Substitutions in a nanobody against a DUF2249 domain-containing protein

The surface that the nanobody covers on its target, a DUF2249 domain-containing protein from Hyphomicrobiales, runs from the N-terminal loop along a strand and onto a helix. It mixes aliphatic side chains with positively charged arginines. Nothing here is measured in a laboratory: all structures and outcomes are computed predictions.

Target sequence: MTEAVTTERVLDVREIPPYQRHEIIPRLFDRLEPGQSMQIVVDHDPRPLRQFFASVHGEDCEWSYLEQGPDVWRVRLRRAA

Starting nanobody: EVQLQASGGGLVQAGGSLRLSCAASRSISNIFEEGWYRQAPGKQRELVASILLIGVKVYPDSVKGRFAISRDNAENTVYLQMNSLKPEDTAVYYCNTFTLSNKDFWGQGTQVTVSS

Computed backbone of the complex, before any changes:
Amino acid sequence: MTEAVTTERVLDVREIPPYQRHEIIPRLFDRLEPGQSMQIVVDHDPRPLRQFFASVHGEDCEWSYLEQGPDVWRVRLRRAA
Amino acid sequence: EVQLQASGGGLVQAGGSLRLSCAASRSISNIFEEGWYRQAPGKQRELVASILLIGVKVYPDSVKGRFAISRDNAENTVYLQMNSLKPEDTAVYYCNTFTLSNKDFWGQGTQVTVSS
Repeated sequence: MTEAVTTERVLDVREIPPYQRHEIIPRLFDRLEPGQSMQIVVDHDPRPLRQFFASVHGEDCEWSYLEQGPDVWRVRLRRAA
Repeated sequence: EVQLQASGGGLVQAGGSLRLSCAASRSISNIFEEGWYRQAPGKQRELVASILLIGVKVYPDSVKGRFAISRDNAENTVYLQMNSLKPEDTAVYYCNTFTLSNKDFWGQGTQVTVSS
């Protein structure tokens, strides 16, 4: 049975080593249905992760900064298709 | 096949607390995410808490600070502690385990009713 989930996951990764972020965040994104989104909260501009999503998903991932530091960075990842 | 058993629901007054349990019939390897979801009549199922493979916990703003998810590996059980309950928390609560091989296991629902 396919279950629609409406709640946006907000994942705080500030205490997670970068290599684990690159394992967890893409898998959570892959769980999104079209039109759904998730957020990540991090302590710096996550530029390598941004490049990863641009390379792998292109326009299927909409990247939006919701908060841009200096201490807290928040990004929304939305699955467009 | 692994079966998840959700329990612990009931009727409680606003401001009260409940603890939900989700017991697995046996250990599940390669867990990516374990979570609790809820569904009120006529609404879509929504995430209320999850715990990721390295122990990171996720909560929506609507329950953050009120709900706490935890895991007891010895008992193959995931708990949801619900405090400061509100009538808006009234729903059927479901547990879920999602694996690195993209398999979902869902428990049967347990009803939580919060009276004003």

Numbering is sequential along each chain, not by an antibody scheme. At the start, binder Phe32 in CDR1 lies against target Ile24, Arg27 and Leu28, with hydrophobic CDR2 residues alongside. Binder Glu33 forms salt bridges with target Arg9 and Arg31, and binder Asp104 in CDR3 also pairs with Arg31. Framework residues meet the target's N-terminal stretch. Each step modifies the best design so far and is compared with it.

The first step puts methionine in place of binder Phe32, and the variant is predicted to bind more weakly. Phenylalanine rests on target Ile24, Arg27 and Leu28, whereas the methionine variant cannot be placed reliably. A flexible chain probably fills this helical patch less well than a flat ring, and Phe32 stays.

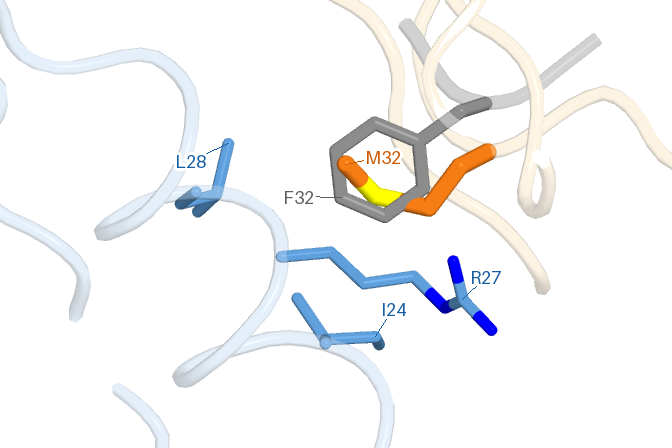
Methionine in place of Phe32 near target Ile24, Arg27 and Leu28, with the old side chain gray, the new one orange and target residues blue. These views use one predicted model apiece and draw its polar contacts as dashes; the discussion ignores those that don't recur across predictions.

With tryptophan in place of Phe32, isoleucine in place of Leu52 and aspartate in place of Phe98, the binder is predicted to bind more weakly. Originally Phe32 and Leu52 share target Leu28, and Phe98 lies along target Arg31. The variant has no dependable pose, so crowding or lost nonpolar contact is only a possible cause. It is set aside.

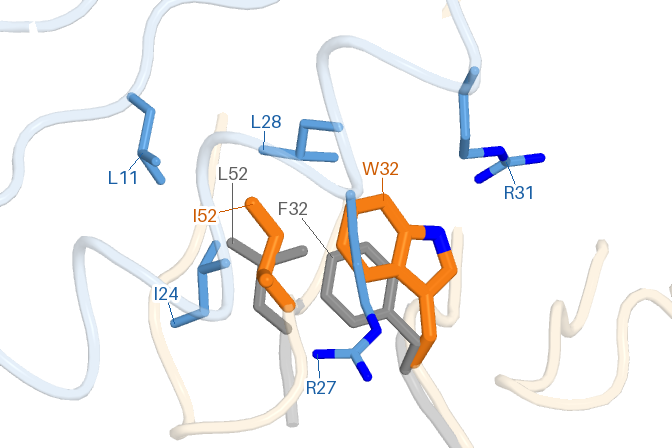
Binder Trp32 and Ile52, overlaid on the earlier pose, near target Ile24, Arg27 and Leu28.

Leucine in place of Val56 in CDR2 gives a binder predicted to bind much more tightly. Valine touches target Ile16 in a loop, while leucine meets target Leu11 on the strand. Its extra reach may suit that hydrophobic surface in this version of the binder. This becomes the best design so far.

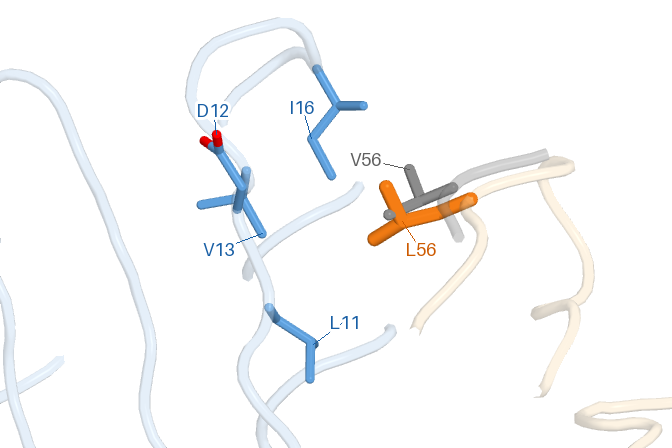
Leucine in place of Val56, beside target Leu11 and Ile16.

The next step puts tryptophan in place of Phe32, leucine in place of Ile54 and tyrosine in place of Leu100. Predicted binding is much weaker, and the variant is dropped. Beforehand, binder Ile54 contacts target Ile16, Gln20 and Ile24, and binder Leu100 lies against target Arg27 with a backbone hydrogen bond to it. The new contacts are uncertain, but larger rings may crowd the helix.

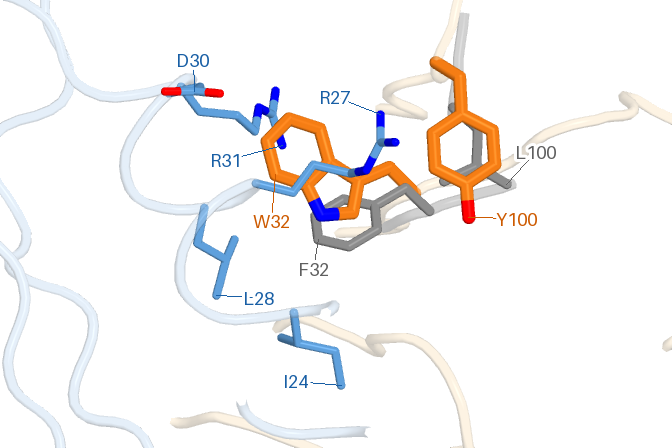
Binder Trp32 and Tyr100, overlaid on the earlier pose, near target Ile24, Arg27 and Arg31.

A binder with valine in place of both Phe32 and Leu52, isoleucine in place of Phe98 and alanine in place of Asp104 is predicted to bind much more weakly. All four side chains facing the helix shrink, and alanine cannot keep the salt bridge to target Arg31. Either loss could explain why no convincing complex emerges.

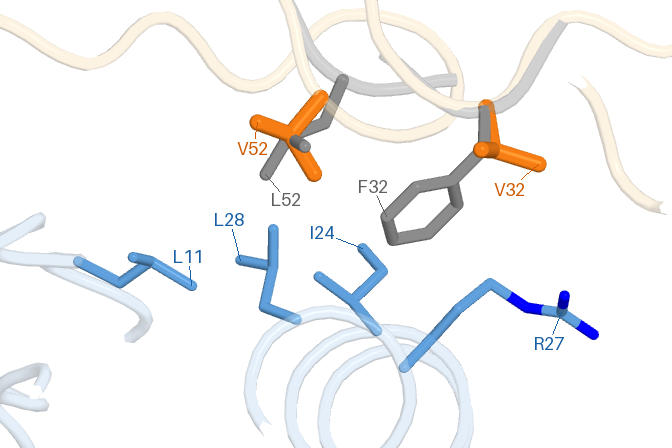
Binder Val32 and Val52, overlaid on the earlier pose, near target Ile24 and Leu28.

Next, the binder receives glycine in place of Leu52, leucine in place of Ile54, and phenylalanine in place of both Val58 and Leu100. It is predicted to bind much more weakly, and its position is unresolved. Glycine removes the side chain that touches target Leu28, and a ring may be too bulky where binder Val58 meets target Arg9 and Leu11.

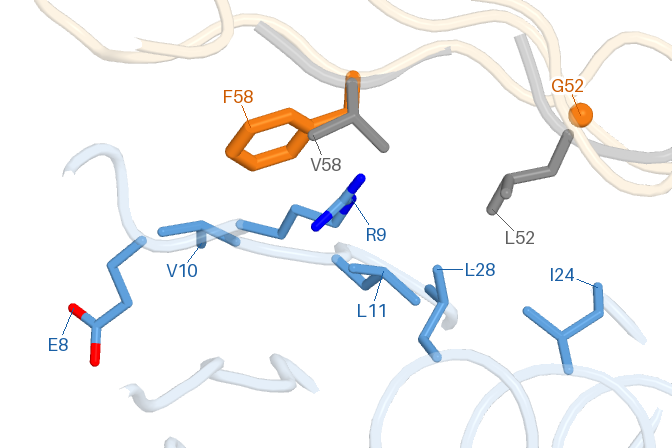
Binder Phe58 and Gly52, overlaid on the earlier pose, near target Arg9, Leu11 and Leu28.

Glutamine in place of Glu33, tryptophan in place of both Phe98 and Leu100, and aspartate in place of Asn102 greatly weaken predicted binding. Binder Asn102 only grazes target Arg27, but binder Glu33 pairs with target Arg9 and Arg31, and neutral glutamine cannot form those salt bridges. Without a trustworthy structure or a single substitution, lost charge cannot be separated from added bulk.

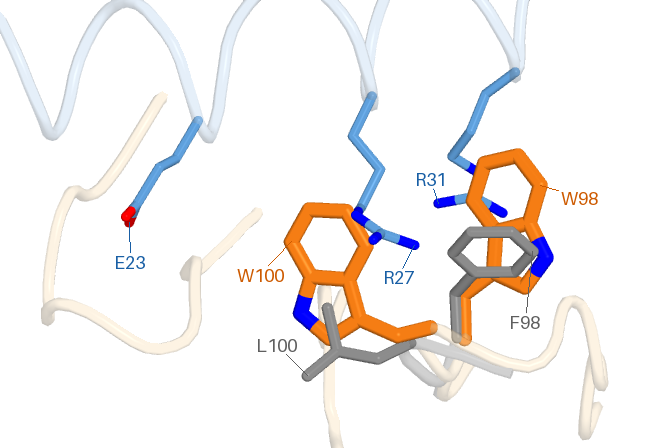
Binder Trp100 and Trp98, overlaid on the earlier pose, near target Glu23, Arg27 and Arg31.

With glutamine in place of both Phe32 and Ile54, tryptophan in place of Leu100 and glutamate in place of Asp104, the nanobody is expected to bind much more weakly. Its placement is uncertain. Position 104 keeps its charge, but two hydrophobic partners of target Ile24 become polar amides, which plausibly suit that surface poorly.

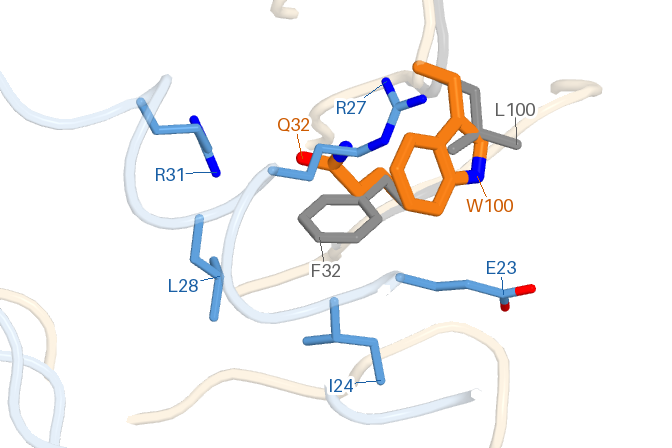
Binder Gln32 and Trp100, overlaid on the earlier pose, near target Ile24, Arg27 and Leu28.

The following step combines histidine in place of Phe32, serine in place of Glu33 and arginine in place of Asn96, and predicted binding is much weaker. Serine gives up the salt bridges, and a positive charge arrives where binder Asn96 brushes target Arg31. Repulsion is plausible, though no reliable complex shows it. The Leu56 variant remains the best design so far.

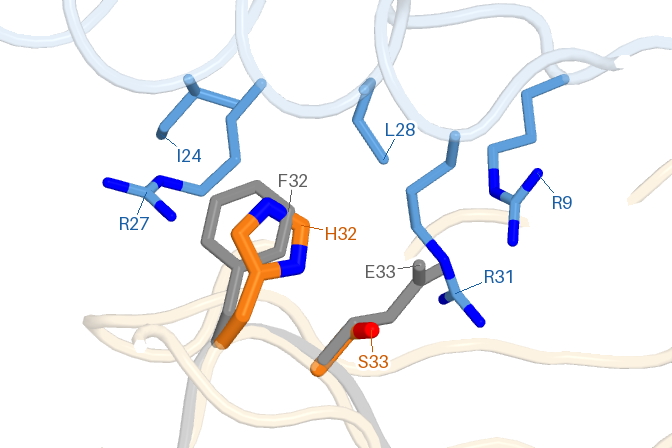
Binder His32 and Ser33, overlaid on the earlier pose, near target Arg9, Arg27 and Arg31.

Proline in place of Ser29, isoleucine in place of Val58 and histidine in place of Phe98 yield a binder predicted to bind more tightly. Its Ile58 keeps the contacts with target Arg9 and Leu11, perhaps filling the space more fully, and its His98 still offers a ring to target Arg31. Position 29 has no steady contact either way, and binder Ile54 loses touch with target Gln20. No substitution can be credited alone, and all three carry forward.

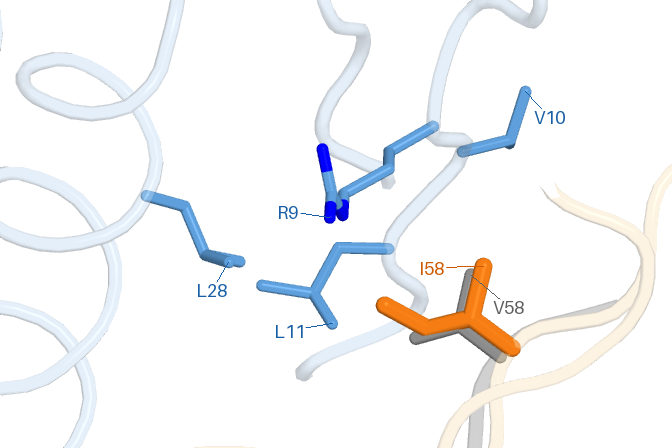
Isoleucine in place of Val58, beside target Arg9, Val10, Leu11 and Leu28.

Threonine in place of binder Leu56 leaves predicted binding about the same. The contact moves from target Leu11 back to Ile16, which suggests that either hydrophobic neighbor can serve in this design. Leu56 is retained.

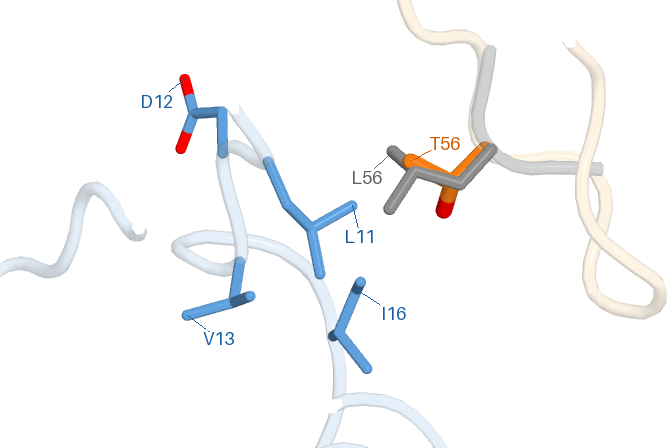
Threonine in place of Leu56, beside target Leu11, Asp12 and Ile16.

With valine in place of both Ile31 and Leu56, serine in place of Leu53 and glycine in place of Asn102, the binder is predicted to bind about as tightly as before. Its Val56 touches target Ile16 instead of Leu11, while the other three positions make no lasting contact before or after. Binder Leu52 also leaves target Leu28. These substitutions are not adopted.

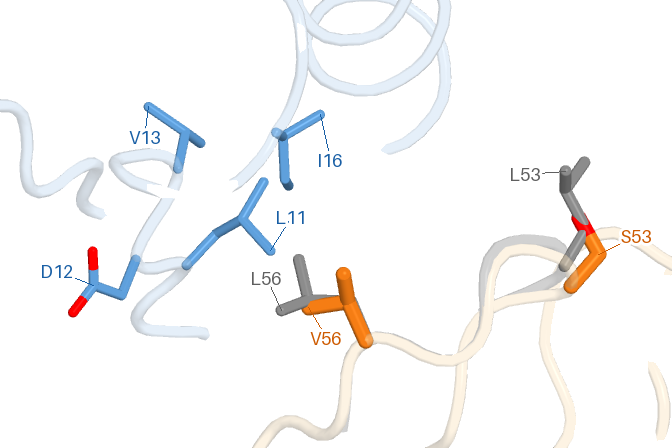
Valine in place of Leu56 and serine in place of Leu53, with target Leu11 and Ile16.

Tryptophan in place of Phe32, phenylalanine in place of Leu52 and proline in place of Leu56 make predicted binding much weaker. Two enlarged binder side chains may compete for room at target Leu28, and proline may distort CDR2 where it meets target Leu11. The variant has no well-defined pose and is discarded.

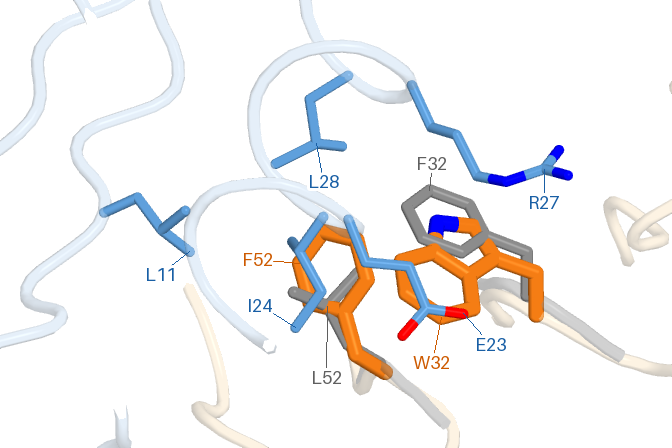
Binder Trp32 and Phe52, overlaid on the earlier pose, near target Leu11, Ile24 and Leu28.

The binder next takes glycine in place of Asn30, serine in place of Leu53, and threonine in place of both Leu56 and Lys103. It is predicted to bind more tightly and becomes the best design so far. Where leucine rests on target Leu11, Thr56 only skims target Leu11, Asp12 and Ile16. The other three positions have no steady contact, and binder Leu52 parts from target Leu28. The contacts do not explain the gain.

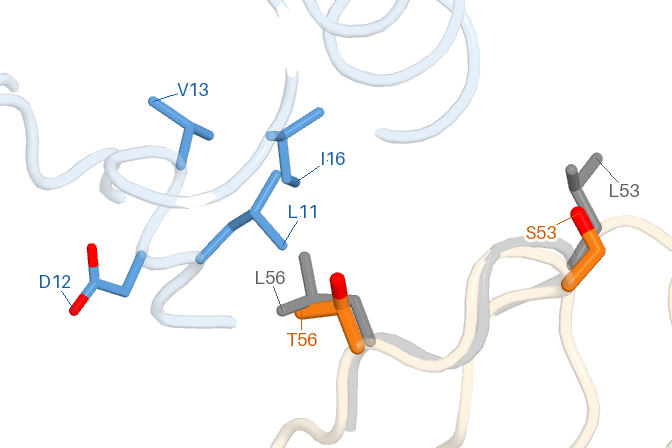
Threonine in place of Leu56 and serine in place of Leu53, with target Leu11, Asp12 and Ile16.

Methionine in place of Phe32, leucine in place of Ile54, glycine in place of Thr99 and tyrosine in place of Asp104 give a nanobody predicted to bind much more weakly. Binder Thr99 has no steady contact to lose, so likelier causes are the altered packing around target Ile24 and the missing salt bridge to target Arg31. The variant, whose own contacts are uncertain, is dropped.

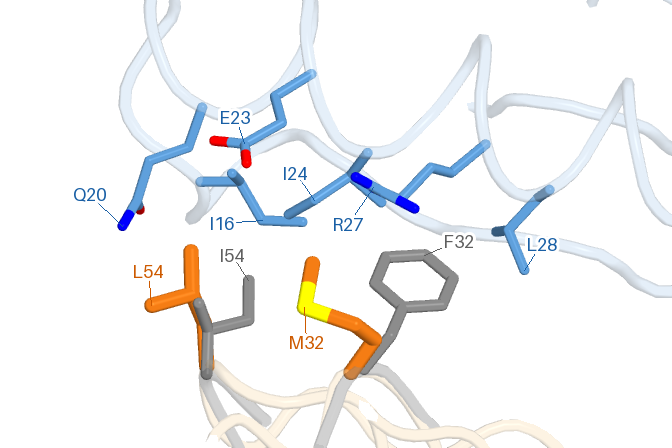
Binder Met32 and Leu54, overlaid on the earlier pose, near target Ile16, Ile24 and Leu28.

With glutamate in place of Phe32, Ser50 and Asn96, and aspartate in place of His98, the binder is predicted to bind much more weakly. Its Ser50 and Asn96 lightly touch target Arg9 and Arg31 respectively, so acids might seem complementary. However, two contacting rings disappear, and the added charges may repel binder Glu33 and Asp104. No credible pose results, and the variant is not kept.

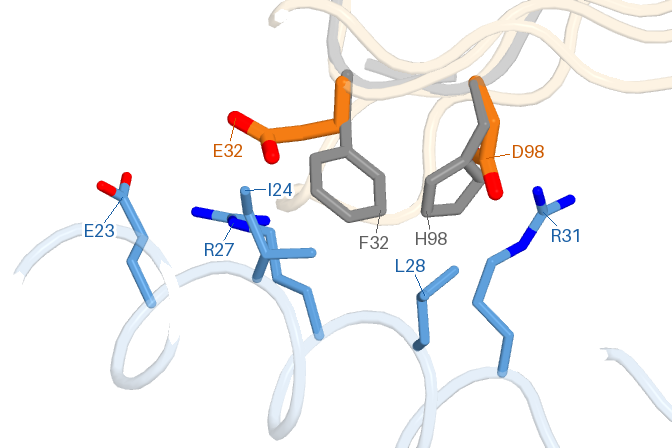
Binder Glu32 and Asp98, overlaid on the earlier pose, near target Ile24, Arg27 and Arg31.

The best design overall carries Pro29, Gly30, Ser53, Thr56, Ile58, His98 and Thr103. It is predicted to bind much more tightly than the starting nanobody, and its interface is modelled with moderate confidence.

Final sequence: EVQLQASGGGLVQAGGSLRLSCAASRSIPGIFEEGWYRQAPGKQRELVASILSIGTKIYPDSVKGRFAISRDNAENTVYLQMNSLKPEDTAVYYCNTHTLSNTDFWGQGTQVTVSS

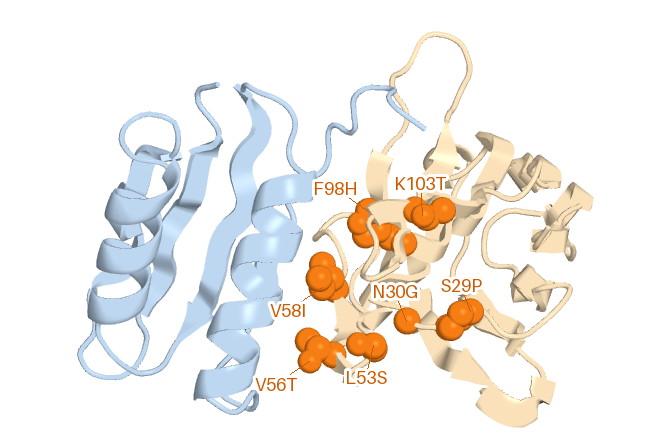
The final complex, with the target pale blue, the binder pale orange and side chains that differ from the start as orange spheres.

The predictions favor a binder that covers the target's aliphatic patch and pairs acids with its arginines. On the binder, this means phenylalanine at 32 against target Ile24, Arg27 and Leu28, isoleucine at 54 against Ile16 and Ile24, and a branched aliphatic residue at 58 against Arg9 and Leu11. Binder Glu33 and Asp104 supply the salt bridges, a modest ring at 98 lies on target Arg31, and binder Leu100 holds target Arg27. Framework Tyr37, Leu47 and Pro60, never varied here, engage target Thr7 and Arg9. Position 56 accepts leucine, threonine or valine, with effects that appear to depend on the surrounding sequence.

The predictions argue against replacing Phe32, since every variant that does so fares worse, although only methionine is tested alone. On the less certain evidence of combined substitutions, they also disfavor removing the two acids, adding charges around them, or placing larger aromatic residues at binder positions 52, 58, 98 and 100.